# A minibinder on the helical face of limonene hydroxylase

The starting design is a 78-residue minibinder that lays three helices against a largely helical, hydrophobic face of limonene hydroxylase from Pseudomonadota. All structures and binding effects described here are computed, and only experiments could confirm them.

Target sequence: MVGGSNVAFYKQLKAAGINLKKQTLMTISVTEDEIVGIGGENIAGAYACMKYFQSLDNPNNKAFVAAFKKMFGEKSVIGDVTQAAYLGPWLWKLTVEKAGSFDIDKIAVASGGVVFDKAPEGYVRIHNTNHHLWSRTRIGLAQEDGQFKVVYETPDLIEPNPFPVGYQ

Starting design: QTPFEELFDFFAELAETVGEKGLKAVVDLFPVESPDFQFLMVFAAKPQDGMSPSVRRALRILKRLLEEKAEEYRRRHQ

Here is the predicted structure of the unmutated complex.
């Protein structure tokens, strides 16, 4: 078990009735994009741990999904990597607006603490010193239709730790 | 309007106020192998129905800069 960065998360899993030691939990590292090729019926019942699932029930995600499908087609799906990639240009835009400048050094100084409260995954914030994101972690249960049912979400934003204990 | 239209308007404003070098700053931020870069490539290739001339111009410049960076990356790794 990798420790350190999310002890509260594993305690919350146990409280929700998920017992990793008893091995009733099948986990996968694939997103909605890969499931299109695998087939939802072939992966249903597996769990994934992600920052984002397309099925998140919030107004910003609904608007994002609608806009994405309008641009890329109604059959398109949106996985965690795609939403994270979408955050990049937005966070840069918001940082430039905070800095009031396109000067790289001023942008770098301004980036700590930048908030994107309209992110599809929900409120995220750039960490003041390591410049990764404060964000929630979620568990999704794969469904036969190729989507995930979100069954757990951390109650608070998780501090980003690029060098978790026992790993580097 | 939509979250993508707001982002496109920002790219257009950047191109108009700072010029092509402003869009290059966006491109330079993202490594070619990153999902962000690949996502920007898809953005820049999007059919442009209903986009203003300034947005179309900005996306065309962005596409060219992304392709140039991708080509240079491939040359270095052949």
């Amino acid at each position: 078990m990798v420790g350190g960065s999310n002890v509260a998360f594993y305690k919350q899993l146990k409280a929700a009735g998920i017992n990793l030691k008893k091995q009733t939990l099948m986990t996968i590292s694939v997103t909605e994009d890969e499931i299109v090729g695998i087939g939802g019926e072939n992966i249903a019942g597996a769990y994934a741990c992600m920052k984002y699932f397309q099925s998140l029930d919030n107004p910003n995600n609904k608007a994002f999904v609608a806009a994405f499908k309008k641009m890329f087609g109604e059959k398109s799906v949106i996985g965690d990597v795609t939403q994270a990639a979408y955050l990049g240009p937005w966070l840069w835009k918001l940082t430039v607006e905070k800095a009031g400048s396109f000067d790289i050094d001023k942008i770098a100084v301004a980036s700590g603490g930048v908030v994107f409260d309209k992110a599809p995954e929900g409120y995220v914030r750039i960490h003041n010193t390591n410049h990764h994101l404060w964000s929630r972690t979620r568990i999704g249960l794969a469904q036969e239709d190729g989507q995930f049912k979100v069954v757990y979400e951390t109650p608070d934003l998780i501090e980003p730790n690029p060098f978790p204990v026992g790993y580097q | 309007q939509t979250p993508f239209e707001e982002l496109f308007d920002f790219f257009a404003e950047l191109a108009e106020t700072v010029g092509e070098k402003g869009l290059k700053a966006v491109v330079d931020l993202f490594p070619v192998e990153s999902p962000d870069f690949q996502f920007l490539m898809v953005f820049a290739a999007k059919p442009q129905d209903g986009m203003s001339p300034s947005v179309r111009r900005a996306l065309r410049i962005l596409k060219r800069l992304l392709e140039e960076k991708a080509e240079e990356y491939r040359r270095r790794h052949q």

Binder helix 1 spans the site. Its Phe4 sits among target Phe64, Ala67, Phe68, Met71 and Tyr86, its Leu7 rests on Pro89 and Trp90, and its Glu6 forms a salt bridge with Lys93. Farther along, binder Phe10, Leu14 and Val18 together cover target Trp92 and Phe102.

Helix 2 also meets target Trp92, using Ala25, Val26 and Leu29. Helix 3 sets Phe39 against target Phe68, Thr82, Ala85 and Tyr86, and Leu40 against Pro89. Binder Val42, Phe43 and Lys46 line the patch formed by target Met71 and Phe72.

## The Met71 and Phe72 patch and the start of helix 1

Step 1 combines G22Q, V42L and K46M, and the result is a poorer predicted binder than the start. Before the swaps, binder Gly22 in helix 2 only grazes target Trp92, Val42 in helix 3 lies on Phe72, and the loop residue Lys46 lies on Met71. The variant cannot be placed reliably on the target, so its contacts are unknown, and no single swap can be blamed. The starting design remains the current lead.

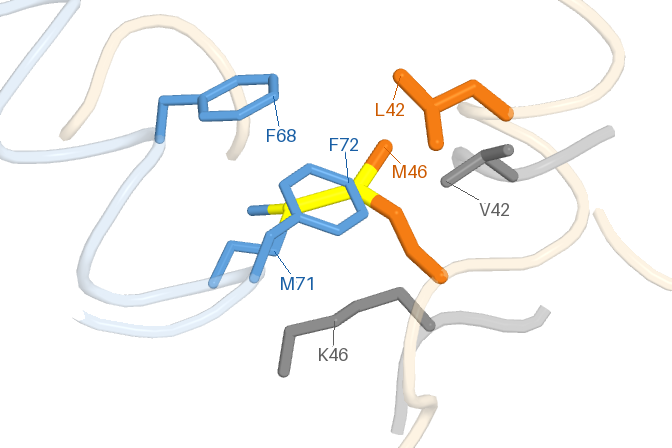
K46M and V42L are shown beside target Phe68, Met71 and Phe72, with old side chains in gray, new ones in orange and target residues in blue. In every panel, a dashed line is a polar contact in that particular model; a bond that most other predictions lack is treated as absent in the text.

Step 2, V42R, is predicted to improve binding and becomes the current lead. The arginine leans on target Phe72 as the valine does, while binder Thr2 loses its contact with target Ala67. These contacts do not explain the gain. One possibility is that the position is partly exposed and suits a side chain that can touch the ring while offering a polar end to water.

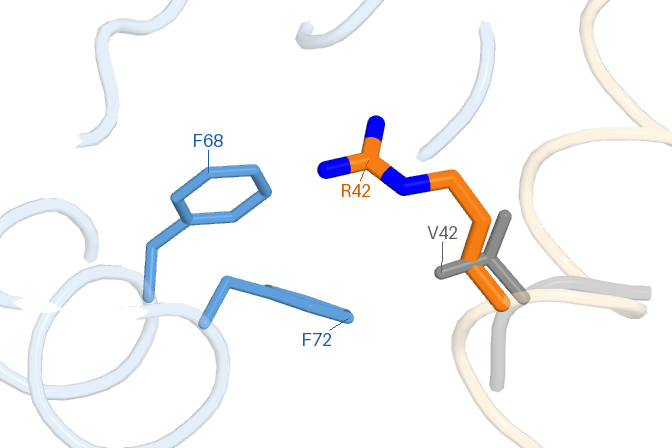
V42R is shown with target Phe68 and Phe72.

In step 3, P3W is predicted to weaken binding greatly, and the swap is dropped. Binder Pro3, at the start of helix 1, lightly brushes target Ala63, Phe64, Ala67, Tyr86 and Trp90. With tryptophan there, no dependable binding arrangement emerges. A bulky indole probably lacks room among so many neighbors, and proline may also help to start the helix.

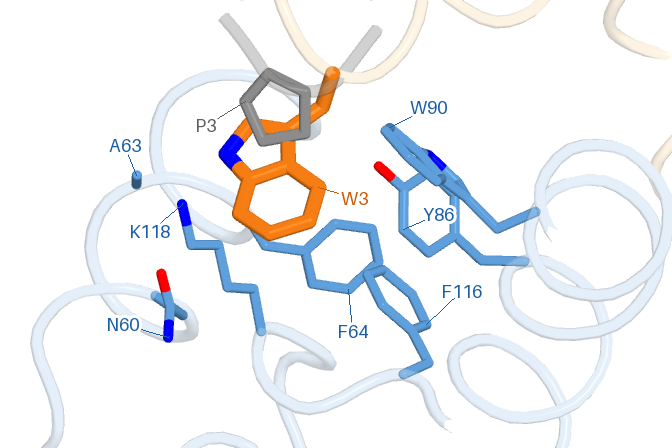
P3W is shown among target residues including Ala63, Phe64, Tyr86 and Trp90.

## The Trp92 surface and the loop after helix 3

Step 4 introduces L29F in helix 2 and gives a far better predicted binder. Leucine contacts only target Trp92, whereas phenylalanine keeps that contact and reaches Ile107. Elsewhere, binder Pro3 settles against target Ala63. The broad aromatic ring plausibly covers the nonpolar surface around Trp92 more fully. The current lead now carries V42R and L29F.

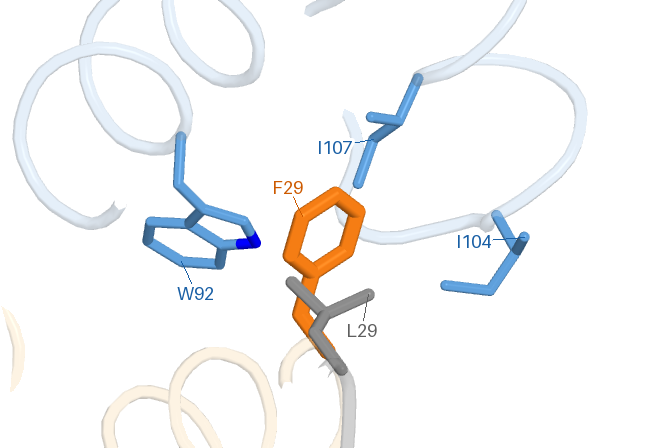
L29F is shown with target Trp92, Ile104 and Ile107.

Step 5, K46V, leaves predicted binding about the same and is not adopted. Binder Lys46 lies across target Met71 and Phe72 and hydrogen bonds to the Met71 backbone. Valine touches both residues without that bond, which suggests that the bond is dispensable. Binder Phe29, Phe30 and Phe43 also lose touch with target Ile107, Pro89 and Met71, respectively, at no evident net cost.

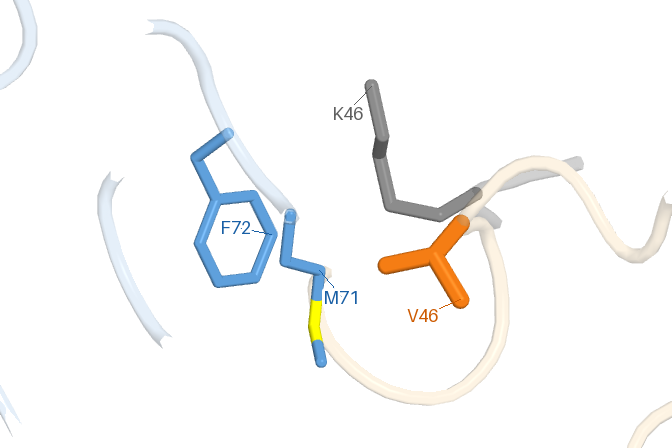
K46V is shown next to target Met71 and Phe72.

## The stretch from Pro89 to Trp92

With L7D, step 6 is predicted to impair binding severely. In the current lead, Leu7 of helix 1 nestles against target Tyr86 and Trp90, while the aspartate variant has no trustworthy placement. The likely reason is that a short, charged side chain gives up nonpolar packing and is costly to strip of water between aromatic rings. Leucine stays.

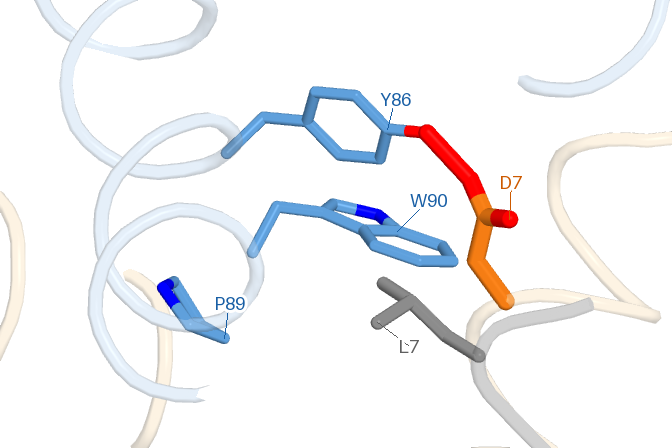
L7D is shown with target Tyr86, Pro89 and Trp90.

Step 7 makes the swap F11L, one turn along the same helix, and is predicted to be harmless but no help. Binder Phe11 only skims target Pro89, and leucine makes no consistent contact with the target. The contact between binder Phe29 and target Ile107 also lapses. Position 11 appears to contribute little directly, and the current lead keeps its phenylalanine.

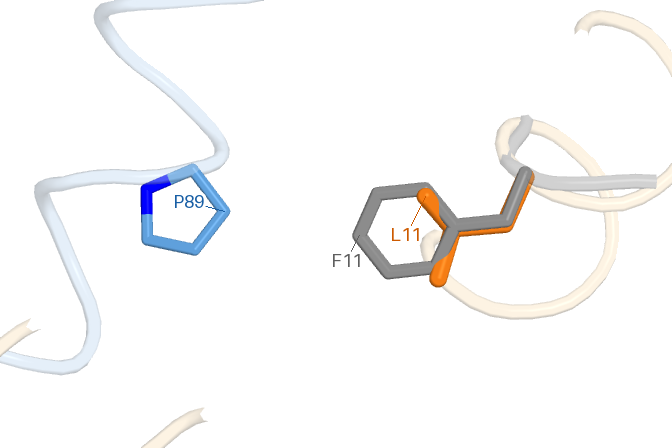
F11L is shown near target Pro89.

In step 8, F29I yields a much poorer predicted binder, so Phe29 is retained. Isoleucine still touches target Trp92 but misses Ile107. Binder Ala25 also leaves target Phe102, while binder Gln48 picks up Met71. Since the Ile107 contact disappears without penalty in steps 5 and 7, its loss alone is an unlikely cause. With leucine and isoleucine both well behind phenylalanine, the size and flat shape of the ring seem to matter more.

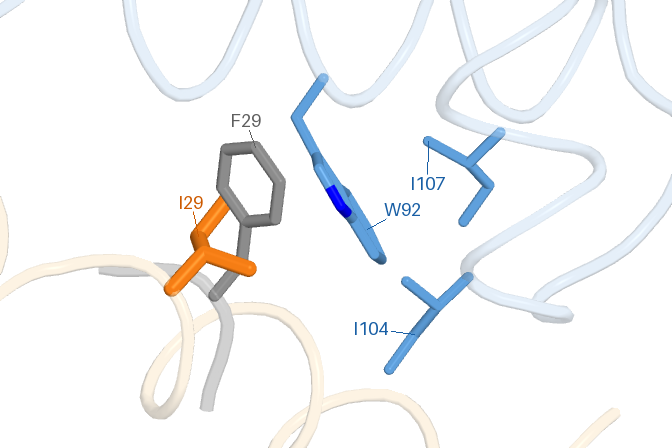
F29I is shown beside target Trp92, Ile104 and Ile107.

## The contact face of helix 3

Step 9 brings in L40R, and the variant is predicted to bind far more weakly. Binder Leu40 rests on target Pro89, but arginine finds no lasting partner and the whole binder shifts. Its Pro3, Ala25 and Pro35 come away from target Ala63, Phe102 and Val81, respectively. A salt bridge from binder Glu6 to target Lys93 and a contact from binder Phe11 to Pro89 do not make up the difference. A long, charged side chain probably cannot fit this nonpolar spot, and Leu40 stays.

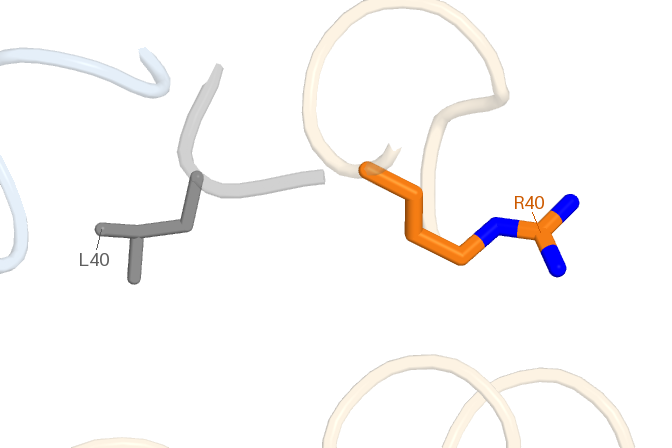
L40R is shown with the old binder laid onto the new pose and no target residue close enough to draw.

Step 10 reverses a charge with R42D, and predicted binding is essentially unchanged. Aspartate touches target Phe72 as arginine does, although binder Phe29 loses target Ile107 and binder Phe39 loses Thr82. Positive charge is therefore unlikely to account for step 2, and a general preference for a polar residue fits both results better. The current lead keeps Arg42.

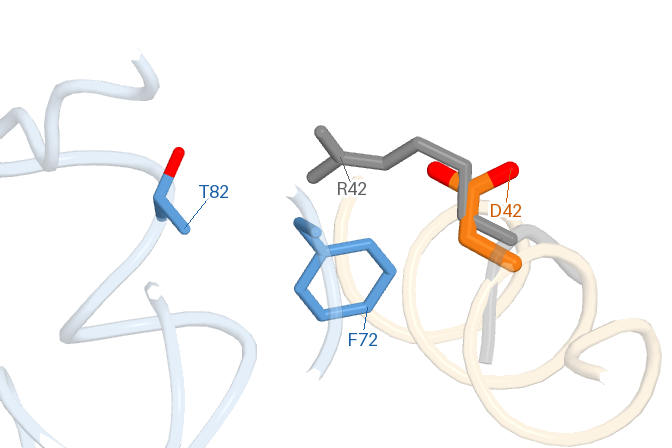
R42D is shown with target Phe72 and Thr82.

Step 11, D36T, is predicted to strengthen binding. Binder Asp36 makes only glancing contact with target Ala84, Ala85 and Gly88. Threonine hydrogen bonds to the Ala85 backbone and fits against Gly88, while binder Phe30 trades target Pro89 for Trp92. These small target residues leave the backbone accessible, which plausibly suits a neutral hydroxyl better than a carboxylate. D36T joins V42R and L29F in the current lead.

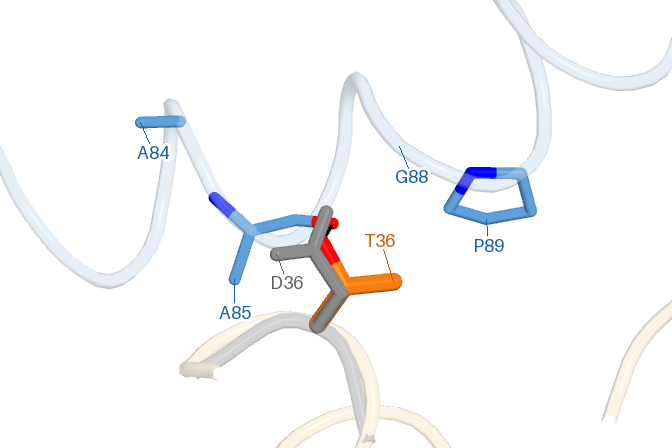
D36T is shown with target Ala84, Ala85, Gly88 and Pro89.

Step 12 groups T36S, R42K and K46V, which together are predicted to be neutral. Binder Ser36 keeps the hydrogen bond to the target backbone but leans on Ala85 instead of Gly88. Binder Lys42 still meets target Phe72, and Val46 covers Met71 and Phe72 without the lysine's hydrogen bond. Nearby packing rearranges, with binder Phe30 gaining target Pro89 as Leu7 loses it. Serine seems able to stand in for threonine in this combination, but none of the swaps is adopted here.

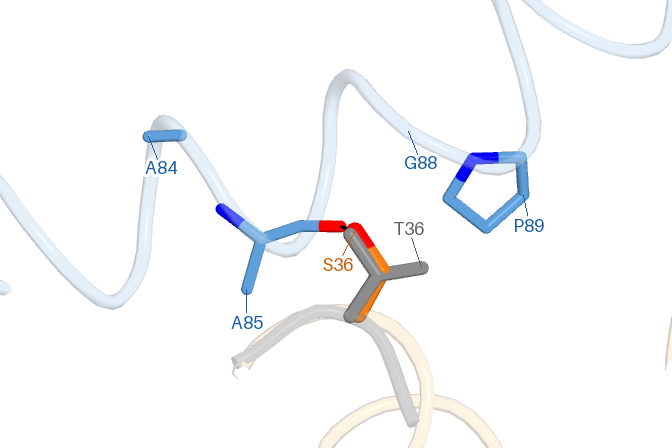
T36S is shown beside target Ala84, Ala85, Gly88 and Pro89.

## Helices 1 and 3 around Ala85 and Tyr86

Step 13 applies F4L, F43L and K46V, and this variant is predicted to bind more tightly. Binder Leu4 keeps the phenylalanine's target partners, Phe64, Ala67, Phe68, Met71 and Tyr86, and adds a hydrogen bond from its own backbone to Tyr86. In helix 3, Leu43 contacts target Phe72 where Phe43 contacts Met71. Binder Val46 again preserves the packing at its position and gives up the hydrogen bond.

The start of the binder also resettles. Its Thr2 touches target Ala67, and its Pro3 leaves Ala63 to lie on Trp90, forming a hydrogen bond through the proline backbone. A salt bridge between binder Glu6 and target Lys118 is lost. The smaller residue at position 4 may let helix 1 sit closer, but only K46V has been tried alone, so the credit belongs to the set. All three swaps enter the current lead.

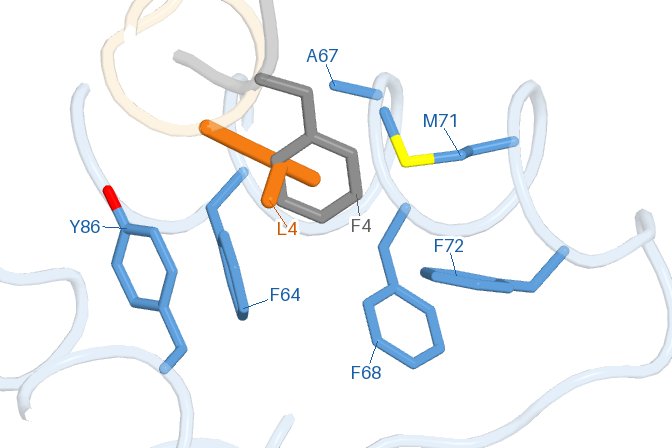
F4L is shown among target Phe64, Ala67, Phe68, Met71, Phe72 and Tyr86.

In step 14, V26L, T36D and R42K make no appreciable difference to predicted binding, and the current lead stands. Binder Leu26 in helix 2 keeps the valine's contact with target Trp92, and Lys42 stays on Phe72. Binder Asp36 loses the hydrogen bond to target Ala85 and merely skirts that surface, while binder Phe30 and Phe39 lose Trp92 and Phe72, respectively. Step 11 would suggest a penalty, and the contacts do not explain its absence. Another swap may compensate, or threonine may matter less in this background.

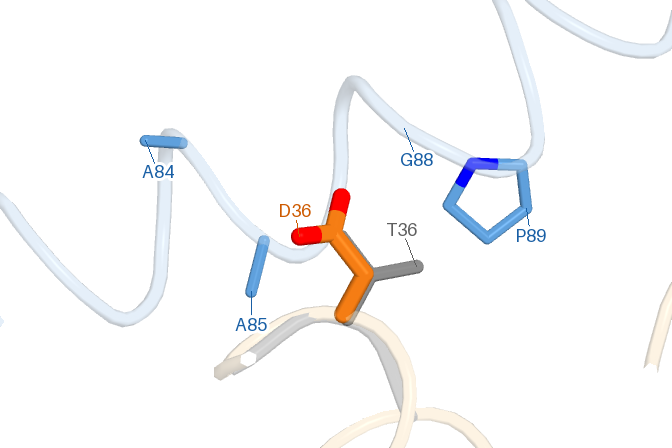
T36D is shown near target Ala84, Ala85, Gly88 and Pro89.

Step 15 combines L4M, E6K and L43K, a set that is predicted to be harmful and is left out. Binder Met4 still touches target Ala67, Met71 and Tyr86 but loses Phe64, Phe68 and the backbone hydrogen bond. Binder Lys6 and Lys43 retain the contacts with target Trp90 and Phe72. Binder Pro3 moves from target Trp90 and Lys118 to Ala63 and Phe64, losing its hydrogen bond too. Poorer seating of helix 1 could be responsible, as could the added positive charge, but the swaps are not tested separately.

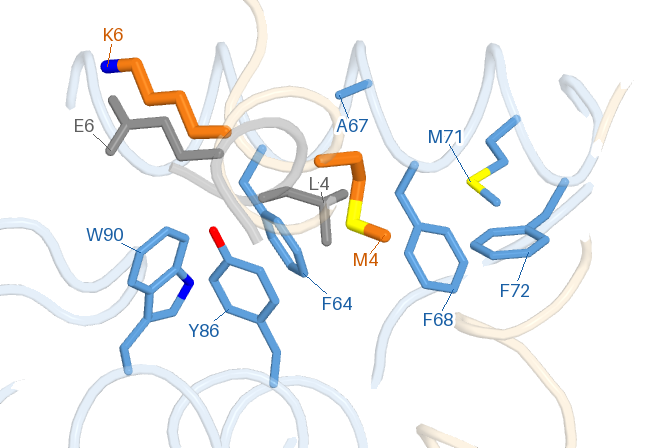
L4M and E6K are shown with target residues including Phe64, Phe68, Met71, Tyr86 and Trp90.

Step 16, F39M, is predicted to bind about as well as the current lead and is not carried forward. Binder Phe39 in helix 3 touches target Phe72, Ala85 and Tyr86, whereas methionine keeps only Ala85. The contacts do not explain this tolerance, though a flexible hydrophobic side chain may fill the space adequately.

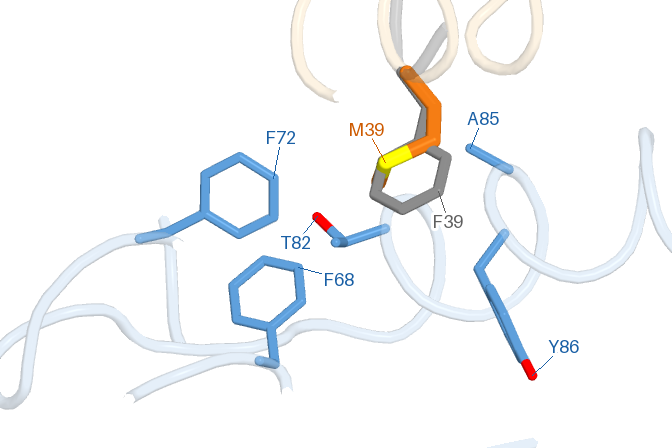
F39M is shown with target Phe68, Phe72, Thr82, Ala85 and Tyr86.

## The whole interface

The best design in the series is the one from step 13, a far better predicted binder than the start, with a confidently modelled interface. It carries F4L, L29F, D36T, V42R, F43L and K46V.

Final design: QTPLEELFDFFAELAETVGEKGLKAVVDFFPVESPTFQFLMRLAAVPQDGMSPSVRRALRILKRLLEEKAEEYRRRHQ

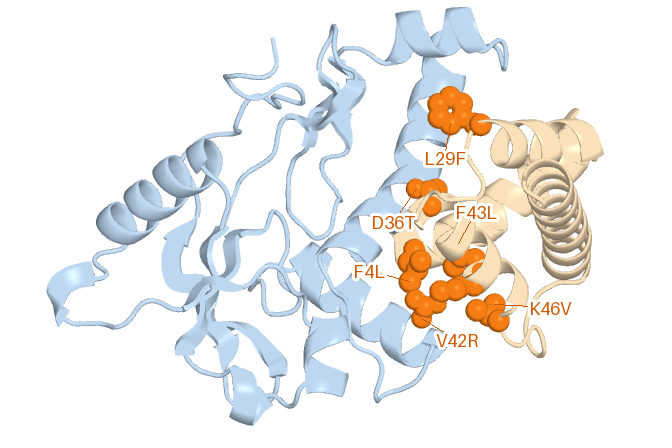
The whole final complex is shown with the target in pale blue, the binder in pale orange and the side chains that differ from the start as orange spheres.

The predictions favor a binder that covers this face with well-fitted nonpolar side chains. The clearest preferences are an aromatic ring at binder position 29 against target Trp92, leucine at 7 against Tyr86 and Trp90, and leucine at 40 against Pro89. At the start of helix 1 they favor compact Pro3 and a hydrophobic residue at 4, where leucine does best in company with Leu43 and Val46.

Softer preferences are a small hydroxyl side chain at binder position 36, facing the target Ala85 backbone, and a polar residue of either charge at 42, beside Phe72. Binder positions 11, 39 and 46 tolerate the nonpolar replacements tried singly. The predictions argue most strongly against a bulky residue at position 3, an aliphatic substitute for the ring at 29, and charged side chains such as aspartate at 7 or arginine at 40.